Biochemist: The target is a helix-turn-helix protein from Burkholderiales: MDAALAKAIFWVSHEDKVLTPRQRKVVNLLLDAGPNGFEGGMNTRKYESVGSTSRATASRELIELEDMGLLCKVGGGRSTRYYLNIPGWGPADQASSDTPFHDG

The starting design is a 91-residue minibinder: DDEEIEDYITLFIIEIFEKYWEQFKGMTFEEFQQWVMENLDEYVDKFRERLNLGEEQREIIRKRIYKKLLEFYEWYMEDYAYEEEEEEEEQ

The predicted pose of the binder on its target:
Amino acid sequence: MDAALAKAIFWVSHEDKVLTPRQRKVVNLLLDAGPNGFEGGMNTRKYESVGSTSRATASRELIELEDMGLLCKVGGGRSTRYYLNIPGWGPADQASSDTPFHDG
Amino acid sequence: DDEEIEDYITLFIIEIFEKYWEQFKGMTFEEFQQWVMENLDEYVDKFRERLNLGEEQREIIRKRIYKKLLEFYEWYMEDYAYEEEEEEEEQ
């Protein structure tokens, strides 16, 4: 599936969600990179850097995105990573992409 | 547009440092520069392929990735090491 098409479908599916401009920017960066974009996903340091914000705010905004169902969290503590909640776009370095848990 | 590409370069560089952290933290700056010289073109091509960027942008991207790798070496290594020590001592 074309990344541009996947992006359009994603935003239609979440049109009722209210995001900050920073949250929207970061989600779009992930969408535009495509399913093979970033193997390590998004984390607080990456979000902090591209969002030009504090670590505390970055952590809070990522948690909000997961709670809304836009991102899926993988790992824990310092190894926590977030991926777009799109089938097949999860971690590529592990088993199948067809797993583990979605909250949405 | 230029801002968006810079953001992708930043994300890409952070992934490189996370992936090779154990290797980089044992290097001198000269050894790191050698690693960059040996691997830069491979990562430039990976970046361009990942973002579907044309050949005409290759040299600009190469220069930006190179510069960012060198700039991040000192900043990321200090910040990363400090963060790890802080976690252990917090208790």

Where do they meet?

Structural biologist: Binder helix 1 covers target L29, F38 and V50, with K25, D32 and K46 alongside. The acidic end of binder helix 3 faces target R45, R55 and R78. All structures and outcomes here are computed predictions, not measurements.

Biochemist: In helix 1, E3 has no steady contact, and E18 hydrogen-bonds to target N43. Binder E15 touches target F38, salt-bridges K46 and hydrogen-bonds to the E39 and G40 backbone. Would ordering E3->H, E15->R and E18->K give me a better binder?

Structural biologist: No, a far worse one is predicted, with no reliable pose. Positive charges near target K46 probably repel it.

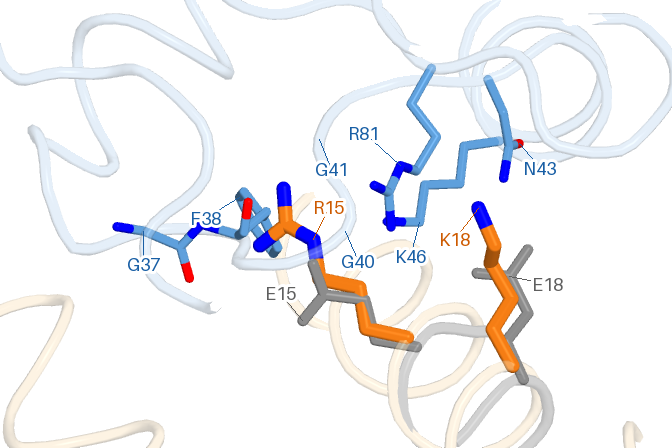
E15->R and E18->K overlaid on the earlier pose near target N43 and K46, with old side chains gray, new ones orange and target residues blue. In every panel, a dashed line is a polar contact in that particular model; the text follows the consensus of the predictions, so the two can differ.

Biochemist: What do E3->K and E15->A, at two of those positions, do for target engagement?

Structural biologist: Far weaker engagement is expected. No convincing complex forms, plausibly because alanine cannot pair with target K46.

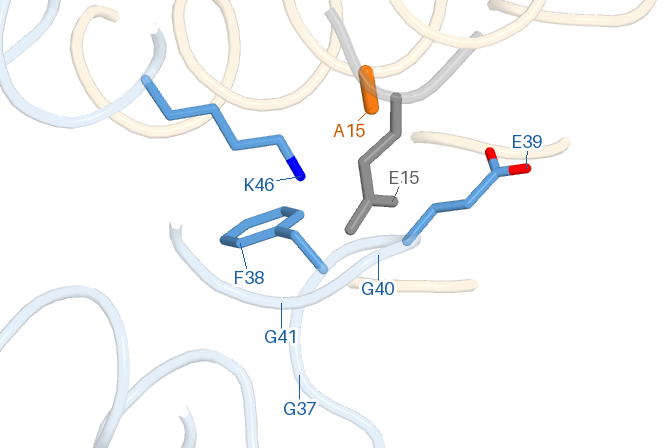
E15->A near target F38, E39, G40 and K46.

Biochemist: In helix 3, Y80 grazes target R78 and binder E87 salt-bridges it. Are E3->D, Y80->T and E87->L worth keeping?

Structural biologist: Not especially; predicted binding barely changes. None of the new residues makes steady contact, so that bridge looks dispensable.

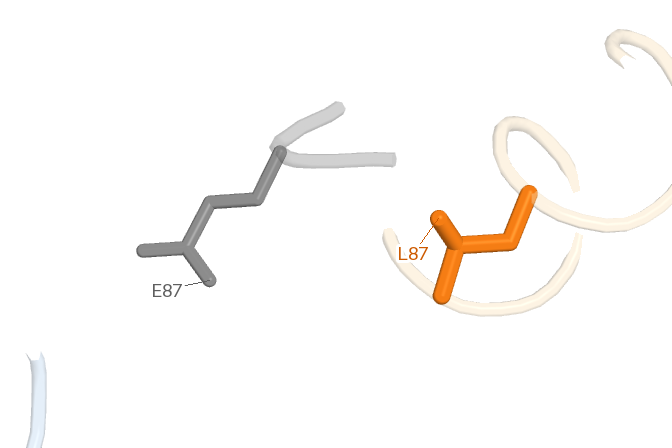
E87->L, with no target residue close enough to draw.

Biochemist: Binder D7 bridges to target K25 and rests against L29 and V50. Is a mutant with D7->L and E15->L better than the baseline?

Structural biologist: No, it models as a far poorer binder, without a dependable pose. Leucine presumably cannot replace the charge pairing, though the two mutations' effects aren't separated.

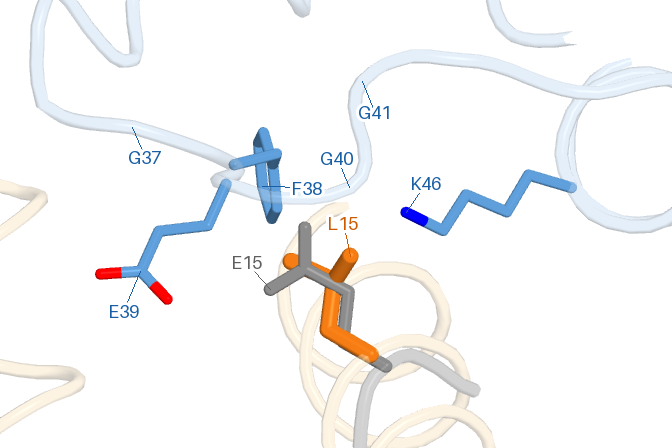
E15->L overlaid on the earlier pose near target F38 and K46.

Biochemist: Would Y80->F and E87->D, both beside target R78, strengthen the grip?

Structural biologist: No, predicted binding stays roughly where it was. F80 lies against target R45, and D87 brushes target R55. This end of helix 3 seems adaptable.

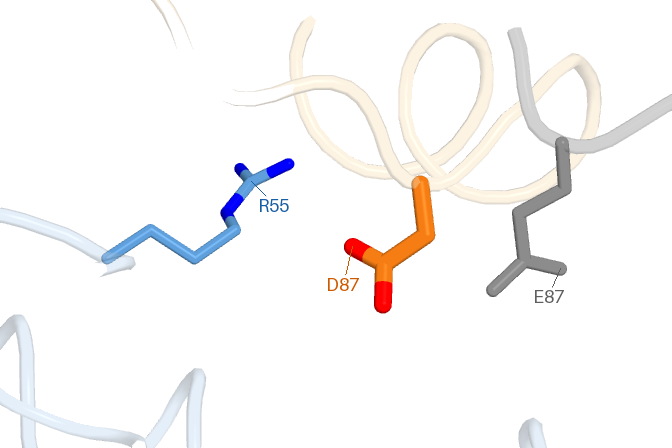
E87->D near target R55.

Biochemist: Binder E4 sits near target D32, a like charge. Binder Y8 contacts target L29 and F38, hydrogen-bonding to the L29 backbone, while binder E83 bridges target R45 and R55. Are E4->D, Y8->F and E83->Q a help or a hindrance?

Structural biologist: Neither, really, by prediction. D4 has no steady contact, F8 nestles against target L29, D32, A33 and F38, and Q83 skims target R55. The ring at position 8 may matter more than its hydroxyl.

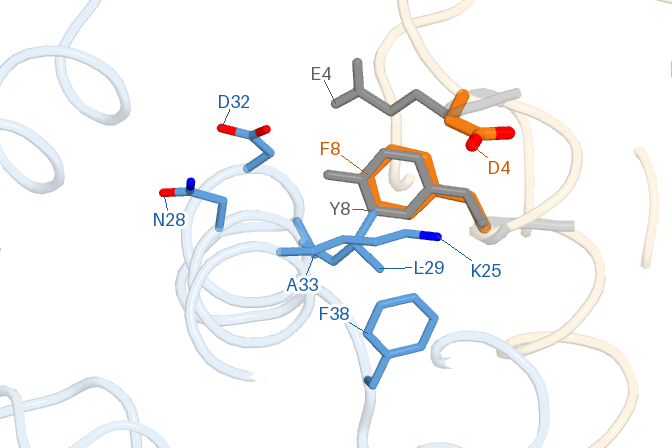
Y8->F and E4->D near target L29, D32, A33 and F38.

Biochemist: In helix 3, D79 salt-bridges target R45 and R55. Would ordering D7->L with D79->Y get me a better binder?

Structural biologist: No, the prediction is far worse, with no trustworthy placement. Losing the bridge to target K25 could be responsible, as could tyrosine's bulk.

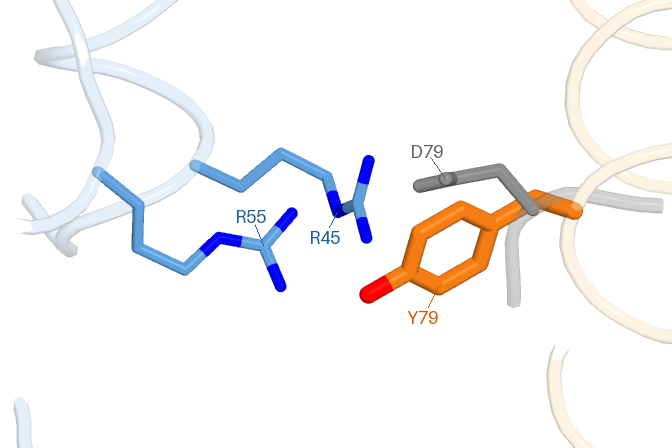
D79->Y overlaid on the earlier pose near target R45 and R55.

Biochemist: R50, in binder helix 2, grazes target N36 and G37. How would R50->L affect engagement, with Y80->L and E83->M by the target's arginines?

Structural biologist: Probably no change, as modelled. L50 settles against target G37, L80 has no steady partner, and M83 brushes target R78. Binder E83's bridges again appear optional.

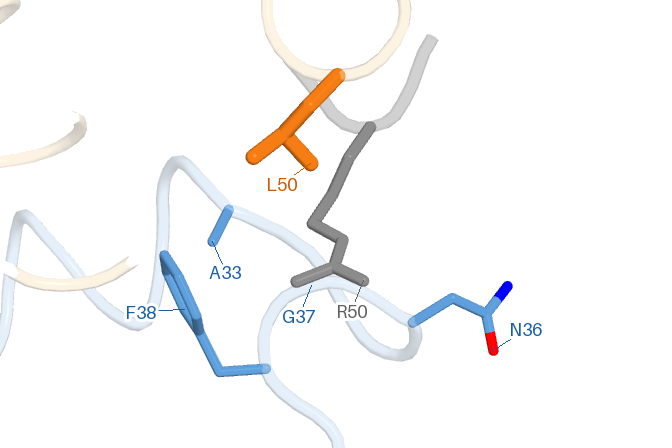
R50->L near target N36 and G37.

Biochemist: Binder T10 rests on target V50. Is T10->V worth adopting with E15->I, opposite target K46?

Structural biologist: No, predicted binding declines steeply, leaving no reliable pose. Valine is about threonine's size, so I suspect the missing acid at 15.

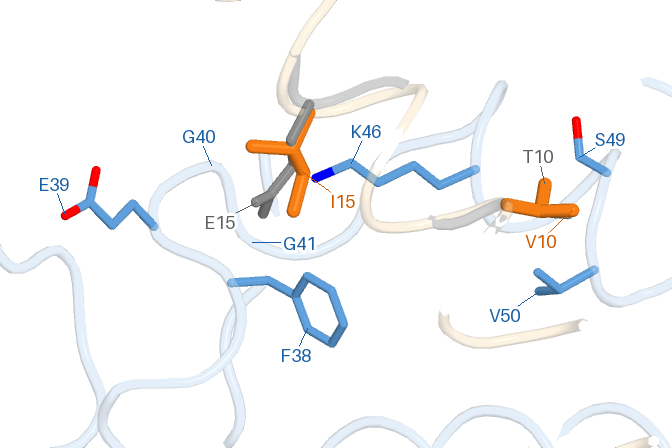
E15->I and T10->V overlaid on the earlier pose near target K46 and V50.

Biochemist: Binder I14 lies against target R45 and K46. Does I14->L, with E87->Q at the bridge to target R78, beat the baseline?

Structural biologist: No, they're predicted to be on par. L14 keeps both contacts and Q87 touches target R78, while binder E15 loses its packing against target K46. A similar hydrophobic side chain apparently suffices at 14.

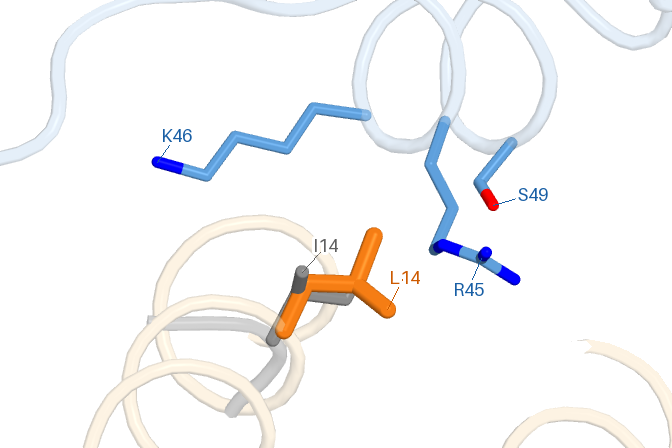
I14->L near target R45, K46 and S49.

Biochemist: Binder Q34, in helix 2, and E85, in helix 3, lack steady contacts, whereas D79 pairs with target arginines. Would Q34->K, D79->R and E85->A tighten the grip?

Structural biologist: No, computed binding stays about level. K34 and A85 remain unengaged. R79 bridges to target E48, perhaps offsetting repulsion from target R55.

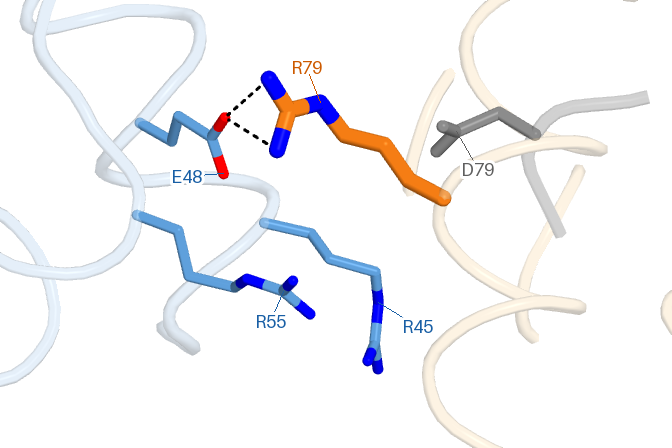
D79->R near target R45, E48 and R55.

Biochemist: What's your verdict on E4->K, beside target D32, with E15->D, at the bridge to target K46?

Structural biologist: A predicted help, and this becomes the baseline. K4 salt-bridges target D32. D15 keeps the bridge to target K46 but loses glutamate's packing and backbone hydrogen bonds. Binder Y8 gains packing and a backbone hydrogen bond with target A33. Turning repulsion into attraction at 4 while keeping an acid at 15 is a plausible explanation, though neither mutation is tested alone.

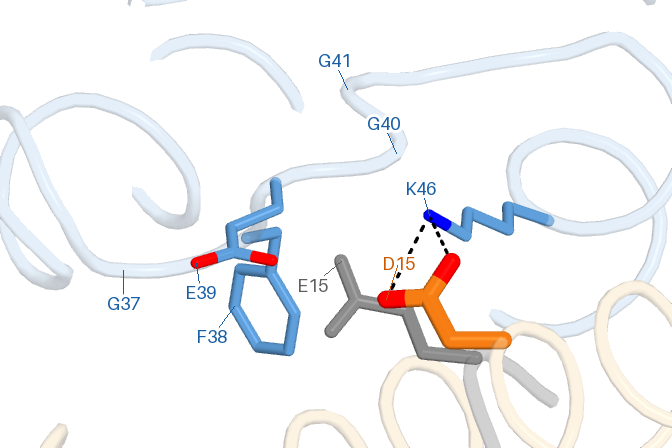
E15->D near target F38, E39, G40 and K46.

Biochemist: K19, in binder helix 1, has no steady partner. Would adding K19->A and D79->R, at the bridges to target R45 and R55, give a better binder?

Structural biologist: No, an equivalent one is expected. A19 stays unengaged, and R79 again seems to balance attraction to target E48 against repulsion from R55.

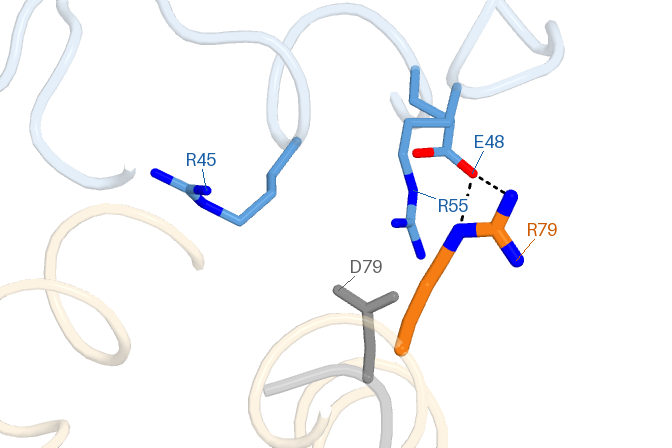
D79->R beside target R45, E48 and R55.

Biochemist: Binder E42 and Y43, in helix 2, and K68, in helix 3, make no lasting contact. What follows from E42->R, Y43->F and K68->R?

Structural biologist: Essentially no change in predicted engagement. Binder Y80 loses contact with target R45, but all three stay off the interface, which probably explains the tolerance.

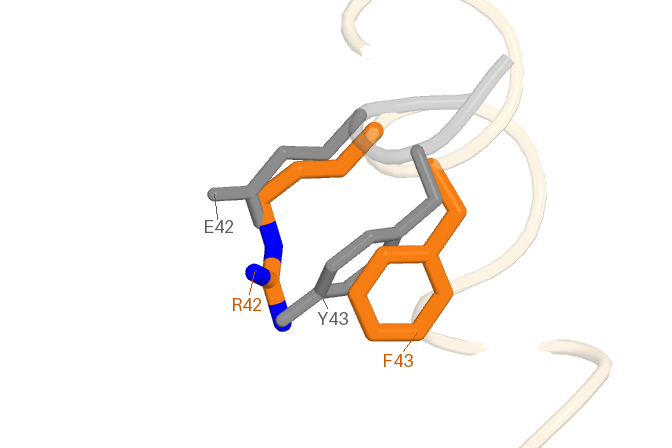
E42->R and Y43->F, with no target residue close enough to draw.

Biochemist: Binder R50 now skims target A33, N36, G37 and E39, while Y82 in helix 3 is unengaged. Are R50->N and Y82->E worth keeping?

Structural biologist: Not especially; modelled binding hardly moves. N50 brushes the first three, and E82 has no steady partner. Binder E83 trades its bridge to target R55 for contact with R78, where binder E87 loses packing. These contacts look interchangeable.

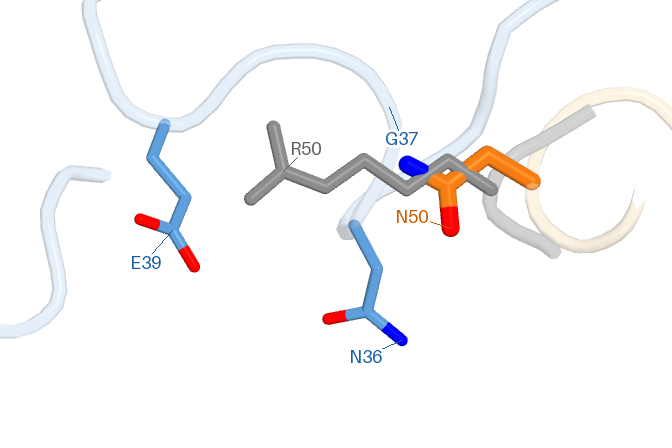
R50->N near target N36, G37 and E39.

Biochemist: In helix 3, L69 lacks steady contact and Y76 leans on target R45. Is the L69->M, Y76->F mutant better?

Structural biologist: No, it's on par in the predictions. M69 stays unengaged, F76 retains target R45, and binder Y80 gains contact with target R78. The hydroxyl at 76 seems unnecessary.

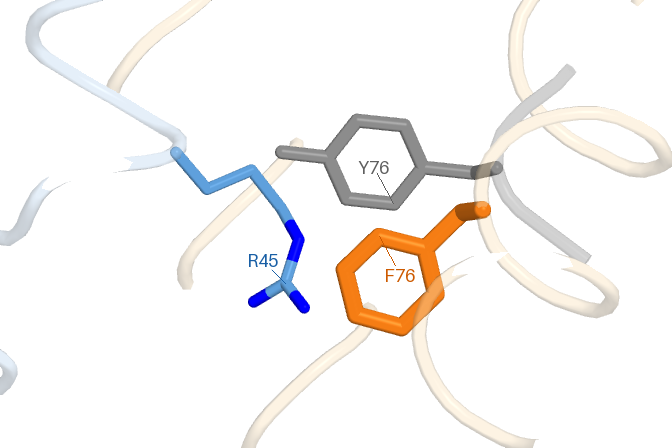
Y76->F near target R45.

Biochemist: Y20, in binder helix 1, has no lasting contact. Would Y20->N strengthen the grip alongside Y76->F and D79->R, both at target R45?

Structural biologist: Yes, predicted binding strengthens, and all three join the baseline. N20 is unengaged and F76 only grazes target R45. R79 bridges target E48 and lies against R55, despite the like charges of R55 and R45. Binder Y80 and E83 gain contact with target R78, Y80 also through a backbone hydrogen bond, while E83 loses its bridge to target R55. Earlier mutants containing F76 or R79 are neutral, so N20 or the combination may matter.

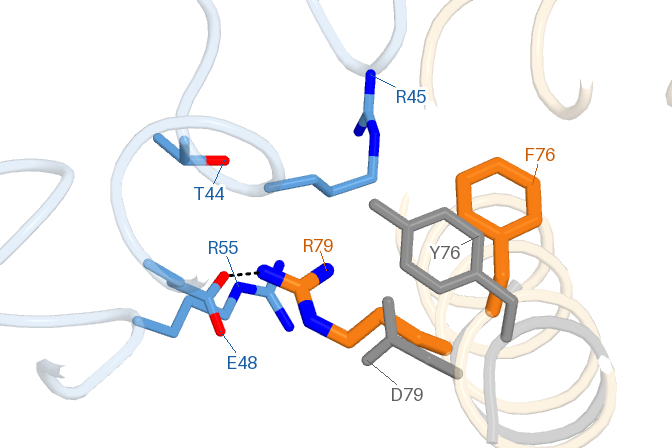
D79->R and Y76->F near target R45, E48 and R55.

Biochemist: Binder Q23, in helix 1, has no steady partner, and Y82 now brushes target R55. Do Q23->K and Y82->E help or hinder?

Structural biologist: They're predicted to help, and both are kept. K23 stays unengaged and E82 only grazes target R55. Binder E83 gains packing there, binder L51 loses target A33, and binder Y80 loses its backbone hydrogen bond. Extra negative charge may suit the arginines, but E82 also appears in a neutral mutant, and the contacts don't clearly explain the gain.

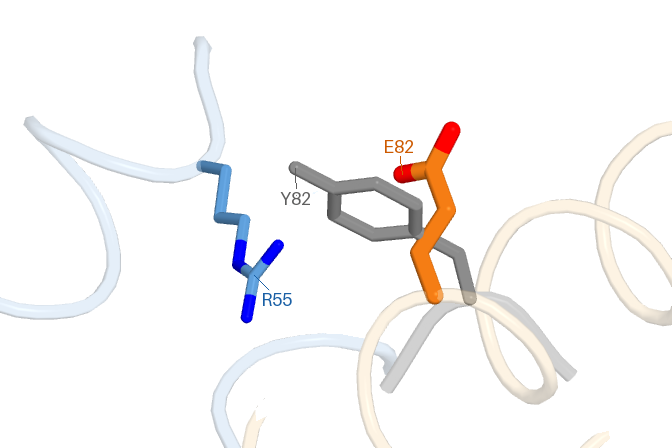
Y82->E near target R55.

Biochemist: Which design is best overall?

Structural biologist: That one, predicted to bind far better than the start. It carries E4->K, E15->D, Y20->N, Q23->K, Y76->F, D79->R and Y82->E: DDEKIEDYITLFIIDIFEKNWEKFKGMTFEEFQQWVMENLDEYVDKFRERLNLGEEQREIIRKRIYKKLLEFYEWFMERYAEEEEEEEEEQ

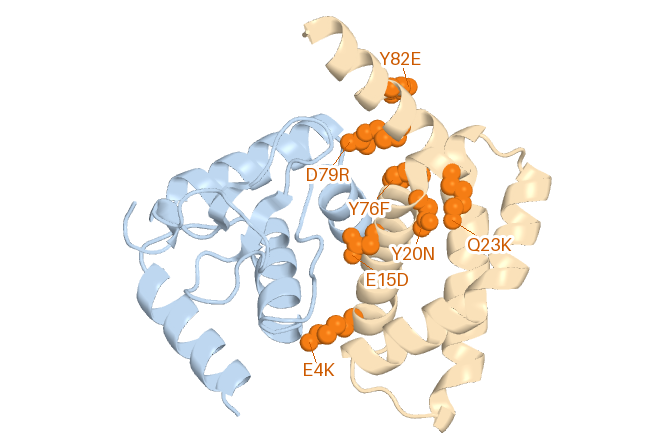
The final complex, with the target pale blue, the binder pale orange and side chains that differ from the start as orange spheres.

Biochemist: So what does this target want?

Structural biologist: The predictions favor a helix 1 with an aromatic ring at 8 and nonpolar surface from T10, L11 and I14, covering target L29, F38, V50 and the K46 side chain. Complementary charges surround that patch: lysine at 4 for target D32, and acids at 7, 15 and 18 for target K25, K46 and R45.

Helix 3 is more forgiving. Its F72, W75 and Y80 lie against target S49, R45 and R78, its R79 pairs with target E48, and its acids at 83, 84, 86 and 87 meet the target's arginines.

Above all, the predictions favor keeping both 7 and 15 acidic. Avoid nonpolar replacements there, or arginine at 15: every mutant lacking either acid models far worse, although each also carries other mutations.